Researcher: The target is a bacterial AMP-binding enzyme C-terminal domain-containing protein.

Target sequence: MEVKDRLKDLIKSGGEWISSVDLENALMGHPKVKEAAVVAIPHPKWQERPLAVVVPRGEAPSPEELNAHLLQAGFAKWQLPDAYVFVAEIPRTSAGKFLKRALREQYKDYYGGA

Starting minibinder: SNFFKAKRKKILKKIQKMLDKINFNLFLEIKRLKKKGSPKSKKEAKRLKRIYKILRKIYRKILEELNQ

In silico complex, binder last:
């Protein structure tokens, strides 16, 4: 498996590489999460940081609940998203995949940008 | 002086690029060892994680210096 074939799924953050797909899979294991997309957002200090866009299943979980879930799944504290955004739906391509480019553009300034 | 500050920043950027490569290789190897799952592989992954933490600390100190 070529490393550069998977770079689009990786987040470079302050000396660490974080897998957005691993975070998405773990988040979707939470009973209150219907769907989750994790995107790399520019951060003024750390290059990129993860942002999780979550479609809840009924009542939205708190960010604290989701952080605890990820820690129990074996993620390090630095790998946790800095923010969670709860939405009714996540945009998709015509092929049915998450349209992460749209999410990155929509939230590009969420961490201050610069 | 500005000359020494600029030269220092160039050296720090080179070290940053080197650490990016090292940390990417550590990330991949830790992931591979965790997938393999044997007791020996898990022990090695834990050792590599400790090294990765040290290099991450150094990397972040470089980022702080470069942002001044």
């Amino acid at each position: 498996m070529e490393v550069k074939d998977r770079l689009k799924d990786l987040i470079k953050s302050g000396g660490e590489w974080i897998s957005s797909v691993d975070l998405e899979n773990a988040l979707m294991g939470h009973p209150k999460v219907k769907e989750a997309a994790v995107v790399a957002i520019p951060h003024p200090k750390w290059q990129e940081r993860p942002l999780a866009v979550v479609v809840p299943r009924g009542e939205a979980p708190s960010p604290e609940e989701l952080n605890a879930h990820l820690l129990q799944a074996g993620f390090a504290k630095w790998q946790l998203p800095d923010a969670y955004v709860f939405v009714a739906e996540i945009p998709r391509t015509s092929a049915g995949k998450f349209l992460k480019r749209a999410l990155r553009e929509q939230y590009k300034d969420y961490y201050g940008g610069a | 002086s500005n000359f020494f500050k600029a030269k220092r920043k160039k050296i720090l950027k080179k070290i940053q690029k080197m650490l990016d490569k090292i940390n990417f290789n550590l990330f991949l190897e830790i992931k591979r060892l965790k997938k393999k799952g044997s007791p020996k592989s898990k022990k090695e992954a834990k050792r590599l994680k400790r090294i990765y933490k040290i290099l991450r600390k150094i990397y972040r100190k470089i980022l702080e210096e470069l942002n001044q």

Modeller: Every structure and change in binding discussed here is predicted, not measured.

Researcher: Is F24Q with Y52I in the binder harmful or helpful?

Modeller: Very harmful, according to the prediction. Q24 still lies against target L7, L10 and W17, but puts a polar amide on that greasy patch. I52 loses the tyrosine's packing on target E16 and its hydrogen bond to the W17 backbone. Either mutation could be responsible, and the start remains the running best.

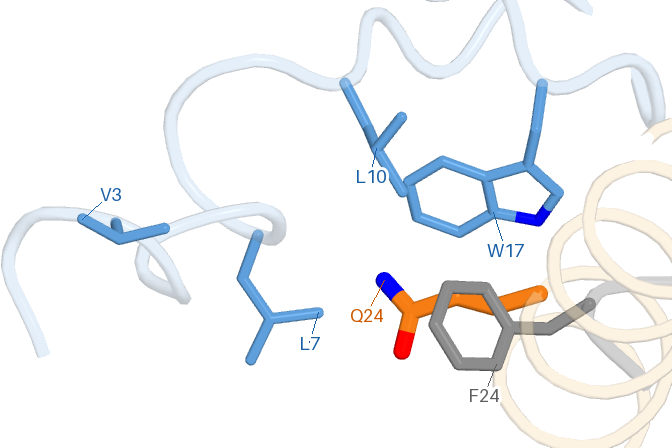
F24Q beside target L7, L10 and W17, with the old side chain gray, the new one orange and target residues blue. These views use one predicted model apiece and draw its polar contacts as dashes; some don't hold up in repeat predictions, and the text doesn't count them.

Researcher: Hypothetically, would Q16L, R60M, L63T and E64Q make binding worse or better?

Modeller: Far worse in the model, which finds no reliable placement for the binder. Originally, R60 hydrogen-bonds to the target's G14 backbone and rests against W46 and W78, while binder L63 meets target Q47. Binder Q16 and E64 make little contact, so I suspect the other two mutations.

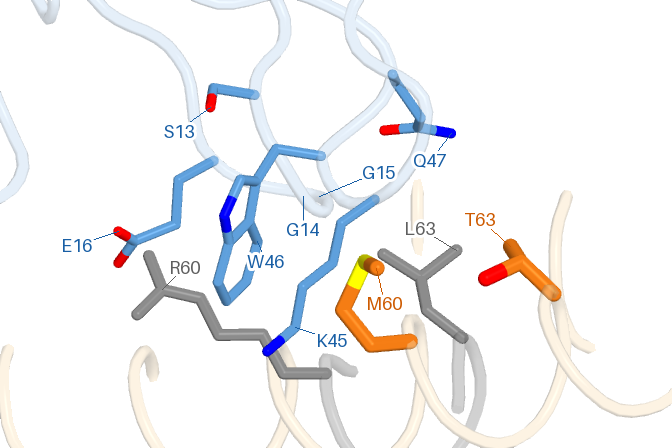
R60M and L63T near target G14, W46 and Q47.

Researcher: Do N23L, F24D, K31R and R60I make the binder stickier?

Modeller: No, it is predicted to be much less sticky, with no convincing bound arrangement. F24D brings a charge to the hydrophobic patch, while N23L and R60I remove side chains able to hydrogen-bond to the target backbone at G15 and G14. K31R keeps the charge that pairs with target D22, but its effect cannot be separated.

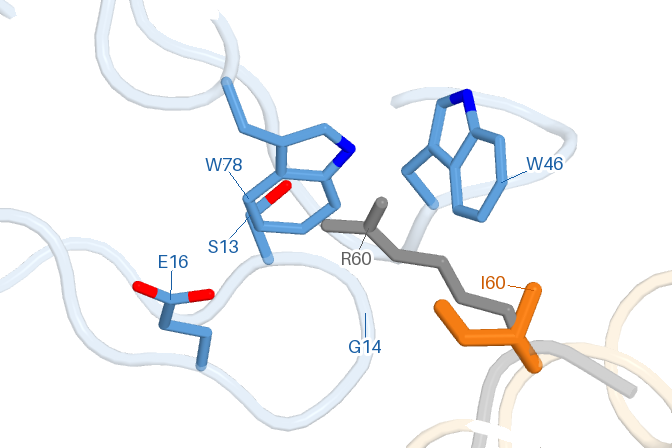
R60I near target G14, W46 and W78.

Researcher: Do L28I and R60I compromise recognition of the target?

Modeller: Yes, predicted recognition suffers badly. I28 reaches target M1 and V3, where leucine has no lasting contact. I60 still touches target W46 but loses W78 and the hydrogen bond to G14. Arginine's reach and polar tip probably matter, although this pair does not isolate them.

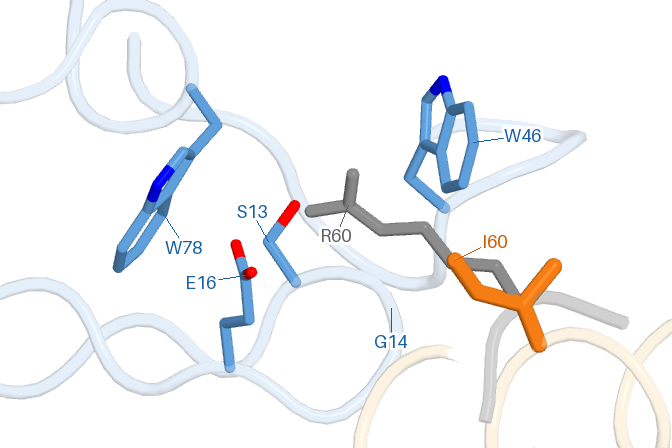
R60I with target G14, E16, W46 and W78.

Researcher: With Y59K and N67Q, would you call the binder stronger or weaker?

Modeller: Much weaker, by prediction, and its position becomes uncertain. Y59 covers target G14 and G15 and hydrogen-bonds to Q47, whereas binder N67 only grazes target P44 and K45. Burying a lysine's charge against the glycines is a plausible cost.

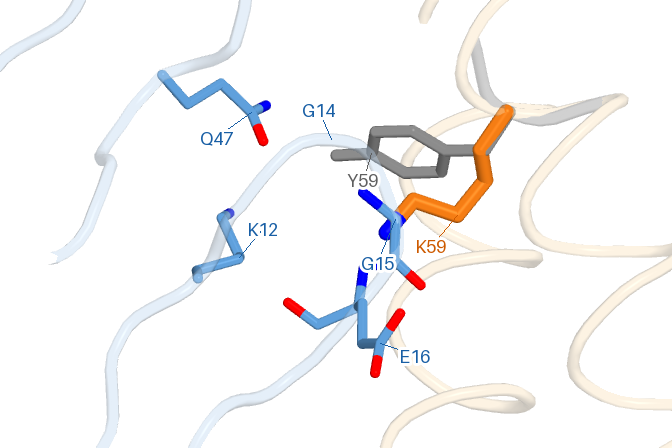
Y59K laid onto the earlier design's pose, near target G14, G15 and Q47.

Researcher: Are K21I, N23L, F24M and Y59A harmful or helpful?

Modeller: Neither, apparently: predicted binding is about the same, so the start stays. L23 trades a hydrogen bond to target G15 for packing, M24 keeps target L10 and W17 but loses L7, and A59 only brushes G15. Binder position 21 stays out of contact. The tyrosine at 59 seems dispensable here, though gains and losses may cancel.

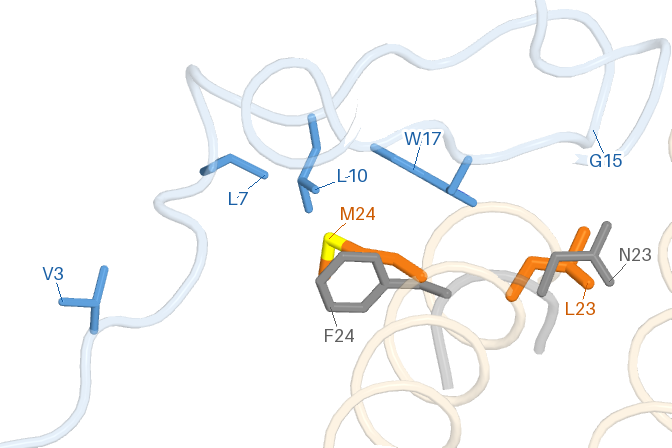
F24M and N23L beside target L7, L10, G15 and W17.

Researcher: Would Q16E with Y59V make binding worse or better?

Modeller: Better, in the prediction, and this becomes the running best. Binder E16 hydrogen-bonds to target Q47, which glutamine hardly reaches. V59 keeps target G15 while giving up G14 and Q47. Binder D20 now also bonds to Q47, L63 reaches target G14, and E64 forms a salt bridge with target K45. The smaller valine may let its neighbours settle in, but neither mutation can take sole credit.

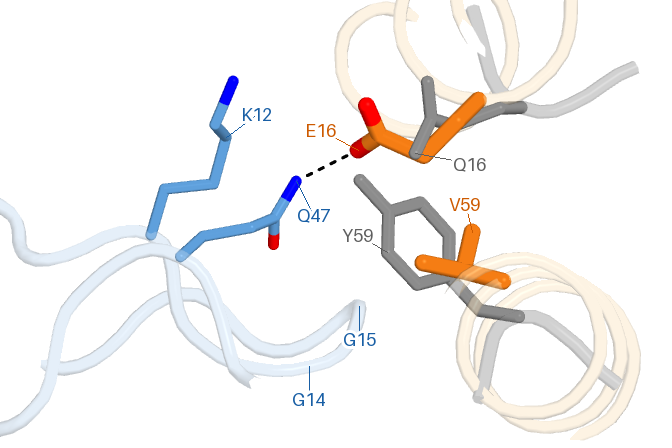
Y59V and Q16E near target K12, G14, G15 and Q47.

Researcher: Does F24M alone make that binder stickier?

Modeller: Yes, stickier as modelled, and it is carried forward. In the running best, phenylalanine touches target R6, L10 and W17; methionine touches L7, L10 and W17. Its flexible, nonpolar chain may fit this patch more comfortably. Binder Y52 also gains a hydrogen bond to target E16, although some contacts go, including binder D20's bond to target Q47.

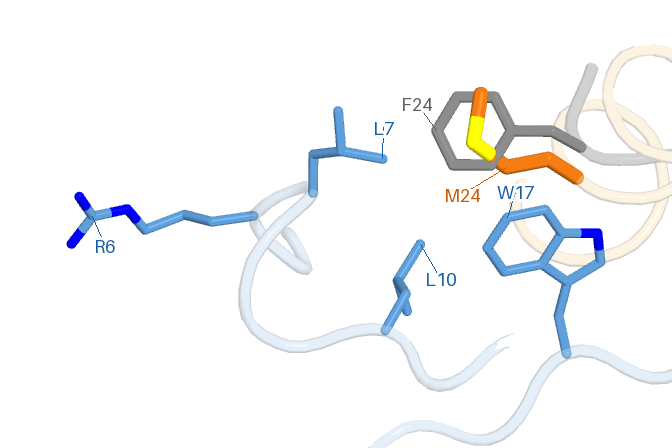
F24M among target R6, L7, L10 and W17.

Researcher: Do D20V and Y52I compromise recognition?

Modeller: Yes, severely in the prediction, leaving no dependable complex. Valine cannot reproduce D20's salt bridge with target K12, and isoleucine lacks the hydroxyl with which Y52 can bond to target E16 and the W17 backbone. Both designs containing Y52I fare badly, but each has another suspect.

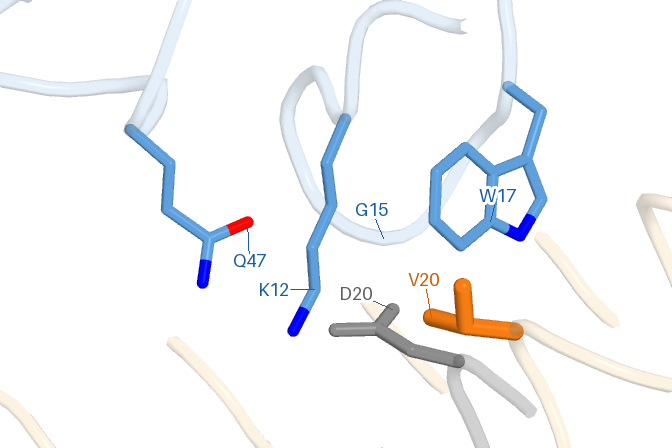
D20V near target K12, W17 and Q47.

Researcher: Would L66I give a stronger or weaker binder?

Modeller: Neither; expected binding is comparable, and L66 stays. Neither side chain holds a contact with the target. Elsewhere, binder L28 gains target L10 and binder N23 loses its bond to target G15, with no evident net effect.

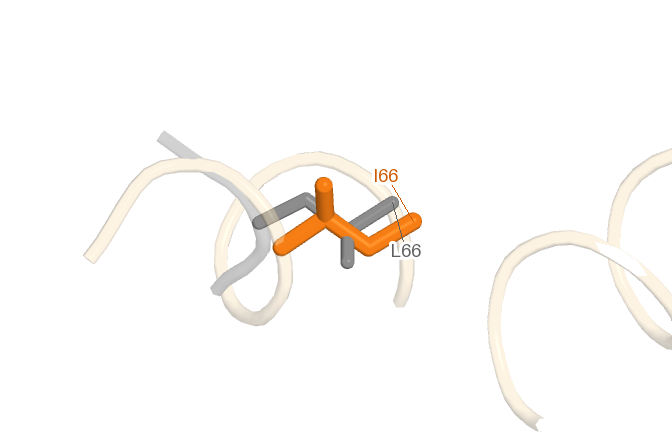
L66I, with no target residue close enough to draw.

Researcher: Is N23S with N67H harmful or helpful?

Modeller: Helpful, the prediction suggests, and both join the running best. The shorter S23 hydrogen-bonds to target W17, replacing asparagine's bond to the G15 backbone. H67 rests against target P44 and K45, which asparagine only skims, and binder E64 adds packing on K45. Either site could supply the gain.

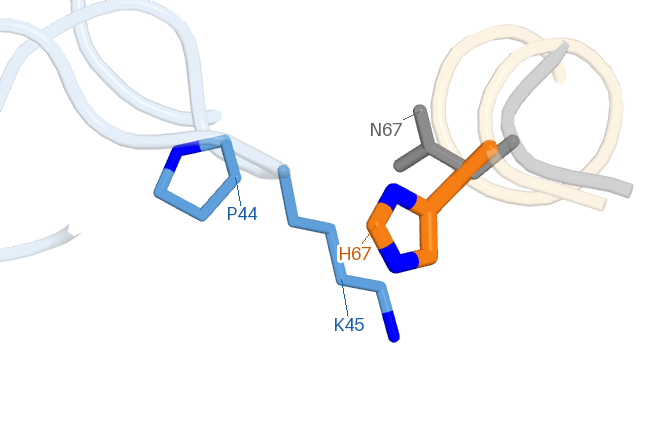
N67H beside target P44 and K45.

Researcher: Hypothetically, would K42L make binding worse or better?

Modeller: Neither better nor worse, as computed, so it is not kept. Neither lysine nor leucine engages the target from here, which probably explains why losing the charge matters so little.

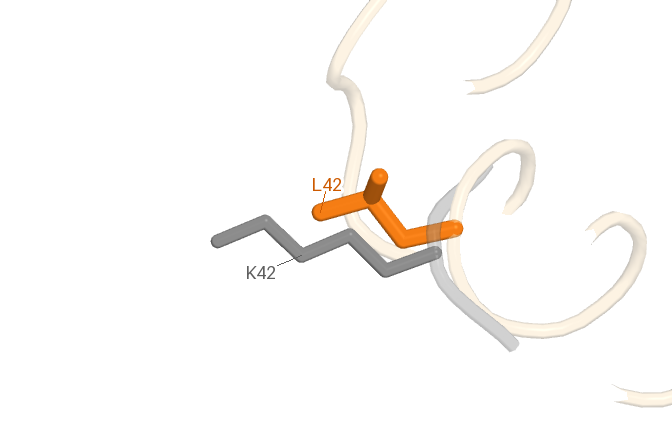
K42L, with no target residue near enough to show.

Researcher: Do K7I, D20S, M24V and N25H make the binder stickier?

Modeller: Yes, it is predicted to be stickier, and all four are kept. S20 gives up aspartate's salt bridge to target K12, but binder E16 takes over that pairing. V24 holds target L7 and W17 while losing L10, and binder L63 gains target W46. Binder positions 7 and 25 have no stable contact before or after. The handover may offset the loss of D20, but the contacts do not clearly explain the gain.

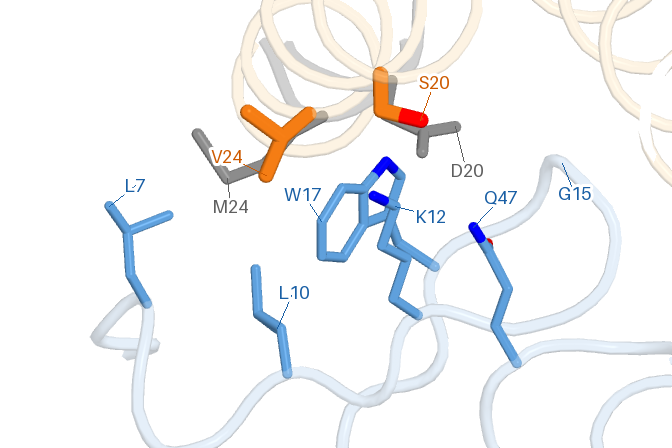
M24V and D20S near target L7, L10, K12 and W17.

Researcher: Does R56G compromise recognition?

Modeller: No, predicted recognition is essentially unaffected, and the running best keeps R56. Glycine loses arginine's packing and salt bridge with target E16, only grazing G14 and G15. However, binder K53 now pairs with target E16, so a neighbouring positive charge may compensate.

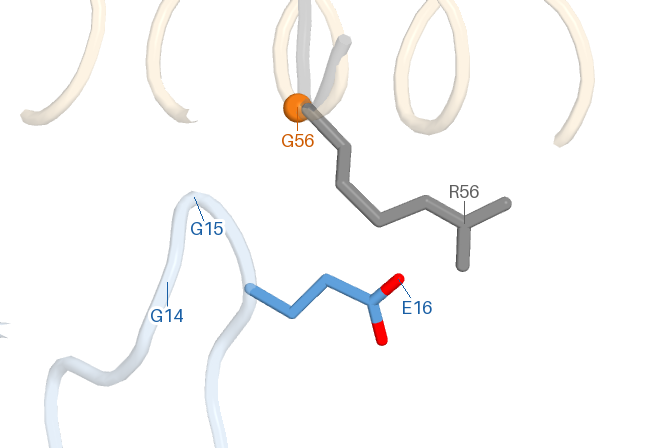
R56G beside target G14, G15 and E16.

Researcher: If S23L were made, would the binder be stronger or weaker?

Modeller: Far weaker, by prediction. Leucine lies against target G15 but cannot make serine's hydrogen bond to W17. A small polar residue seems to suit this version of the interface. Leucine is tolerated in the earlier design containing Y59A, so its cost probably depends on its surroundings and on what it replaces.

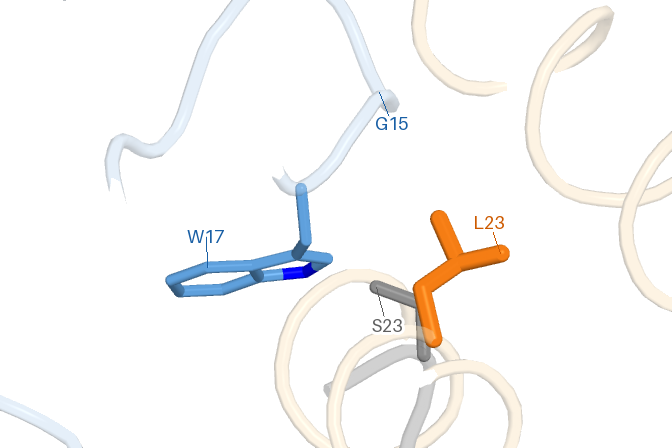
S23L near target G15 and W17.

Researcher: Are S23M and V24Y harmful or helpful?

Modeller: Very harmful in the model, and the binder shifts position. M23 touches target E16 instead of bonding to W17, while Y24 keeps W17 but exchanges target L7 for V3. Binder F27 loses target L10 and W17, and binder L28 loses L10 too. The combined bulk may push this helix off its seat.

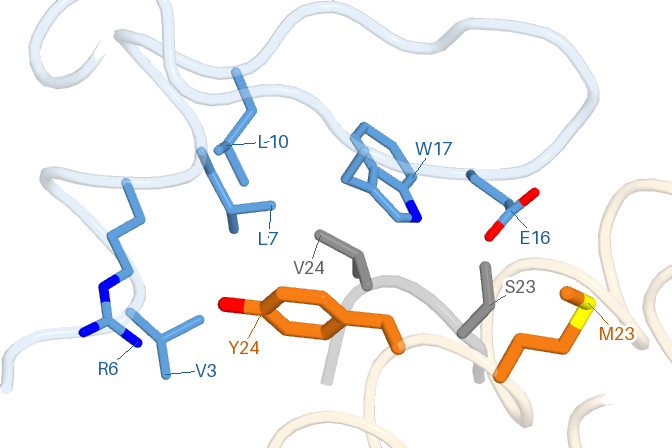
V24Y and S23M near target V3, L7, E16 and W17.

Researcher: Would L63D make binding worse or better?

Modeller: Far worse, as predicted, with no trustworthy docking. L63 nestles against target G14, W46 and Q47. Aspartate offers less nonpolar surface and is costly to remove from water, which likely makes it a poor match there.

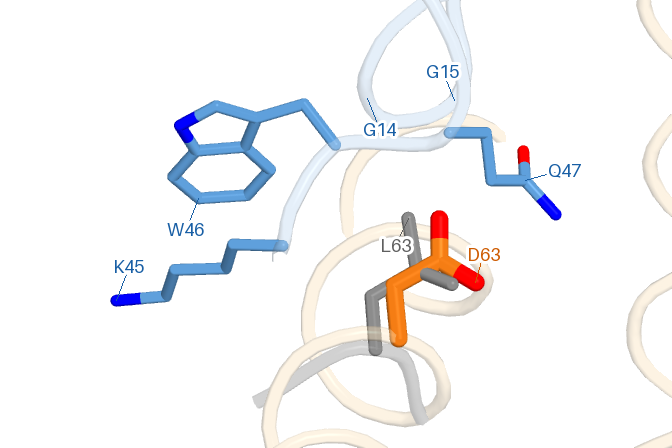
L63D laid onto the earlier design's pose, near target G14, W46 and Q47.

Researcher: Which design is best overall?

Modeller: The one carrying K7I, Q16E, D20S, N23S, F24V, N25H, Y59V and N67H relative to the start. Its predicted binding is far better, and its interface is modelled with confidence.

Final sequence: SNFFKAIRKKILKKIEKMLSKISVHLFLEIKRLKKKGSPKSKKEAKRLKRIYKILRKIVRKILEELHQ

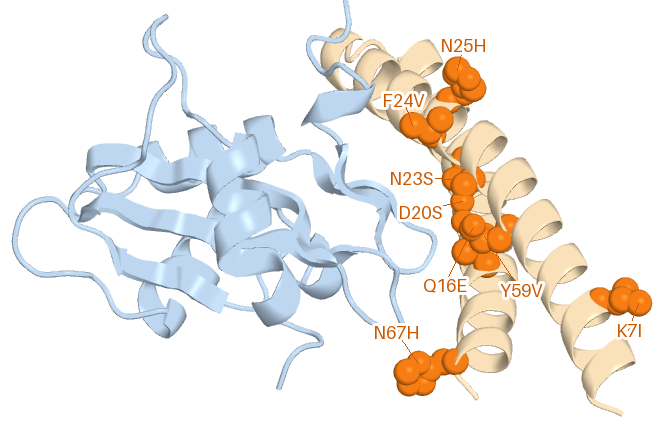
The whole final complex, with the target pale blue, the binder pale orange and side chains that differ from the start as orange spheres.

Researcher: What does this target want from a binder?

Modeller: On the binder's first helix, the predictions favor nonpolar residues at 24, 27 and 28 over target L7, L10 and W17, with methionine or valine at 24. Beside them, they favor a small hydrogen-bonding serine at 23. Complementary charges flank this patch: binder E16 pairs with target K12, and binder K31 with target D5 and D22.

On the second helix, they favor a hydrophobic L63 against target G14, W46 and Q47, and a long R60 reaching target G14, E16, W46 and W78. Binder Y52 bonds to the target's W17 backbone, a compact V59 covers target G15, and E64 and H67 engage the target loop around K45. Of these, only L63 is tested alone. Binder positions 42, 56 and 66 tolerate the substitutions tried.

The predictions argue most directly against aspartate at 63 and, in the final setting, leucine at 23. Less certainly, because the mutations come in groups, they disfavor glutamine, aspartate or tyrosine at 24, methionine at 23, lysine at 59, and replacing Y52 or R60 with side chains that lack their hydrogen-bonding tips.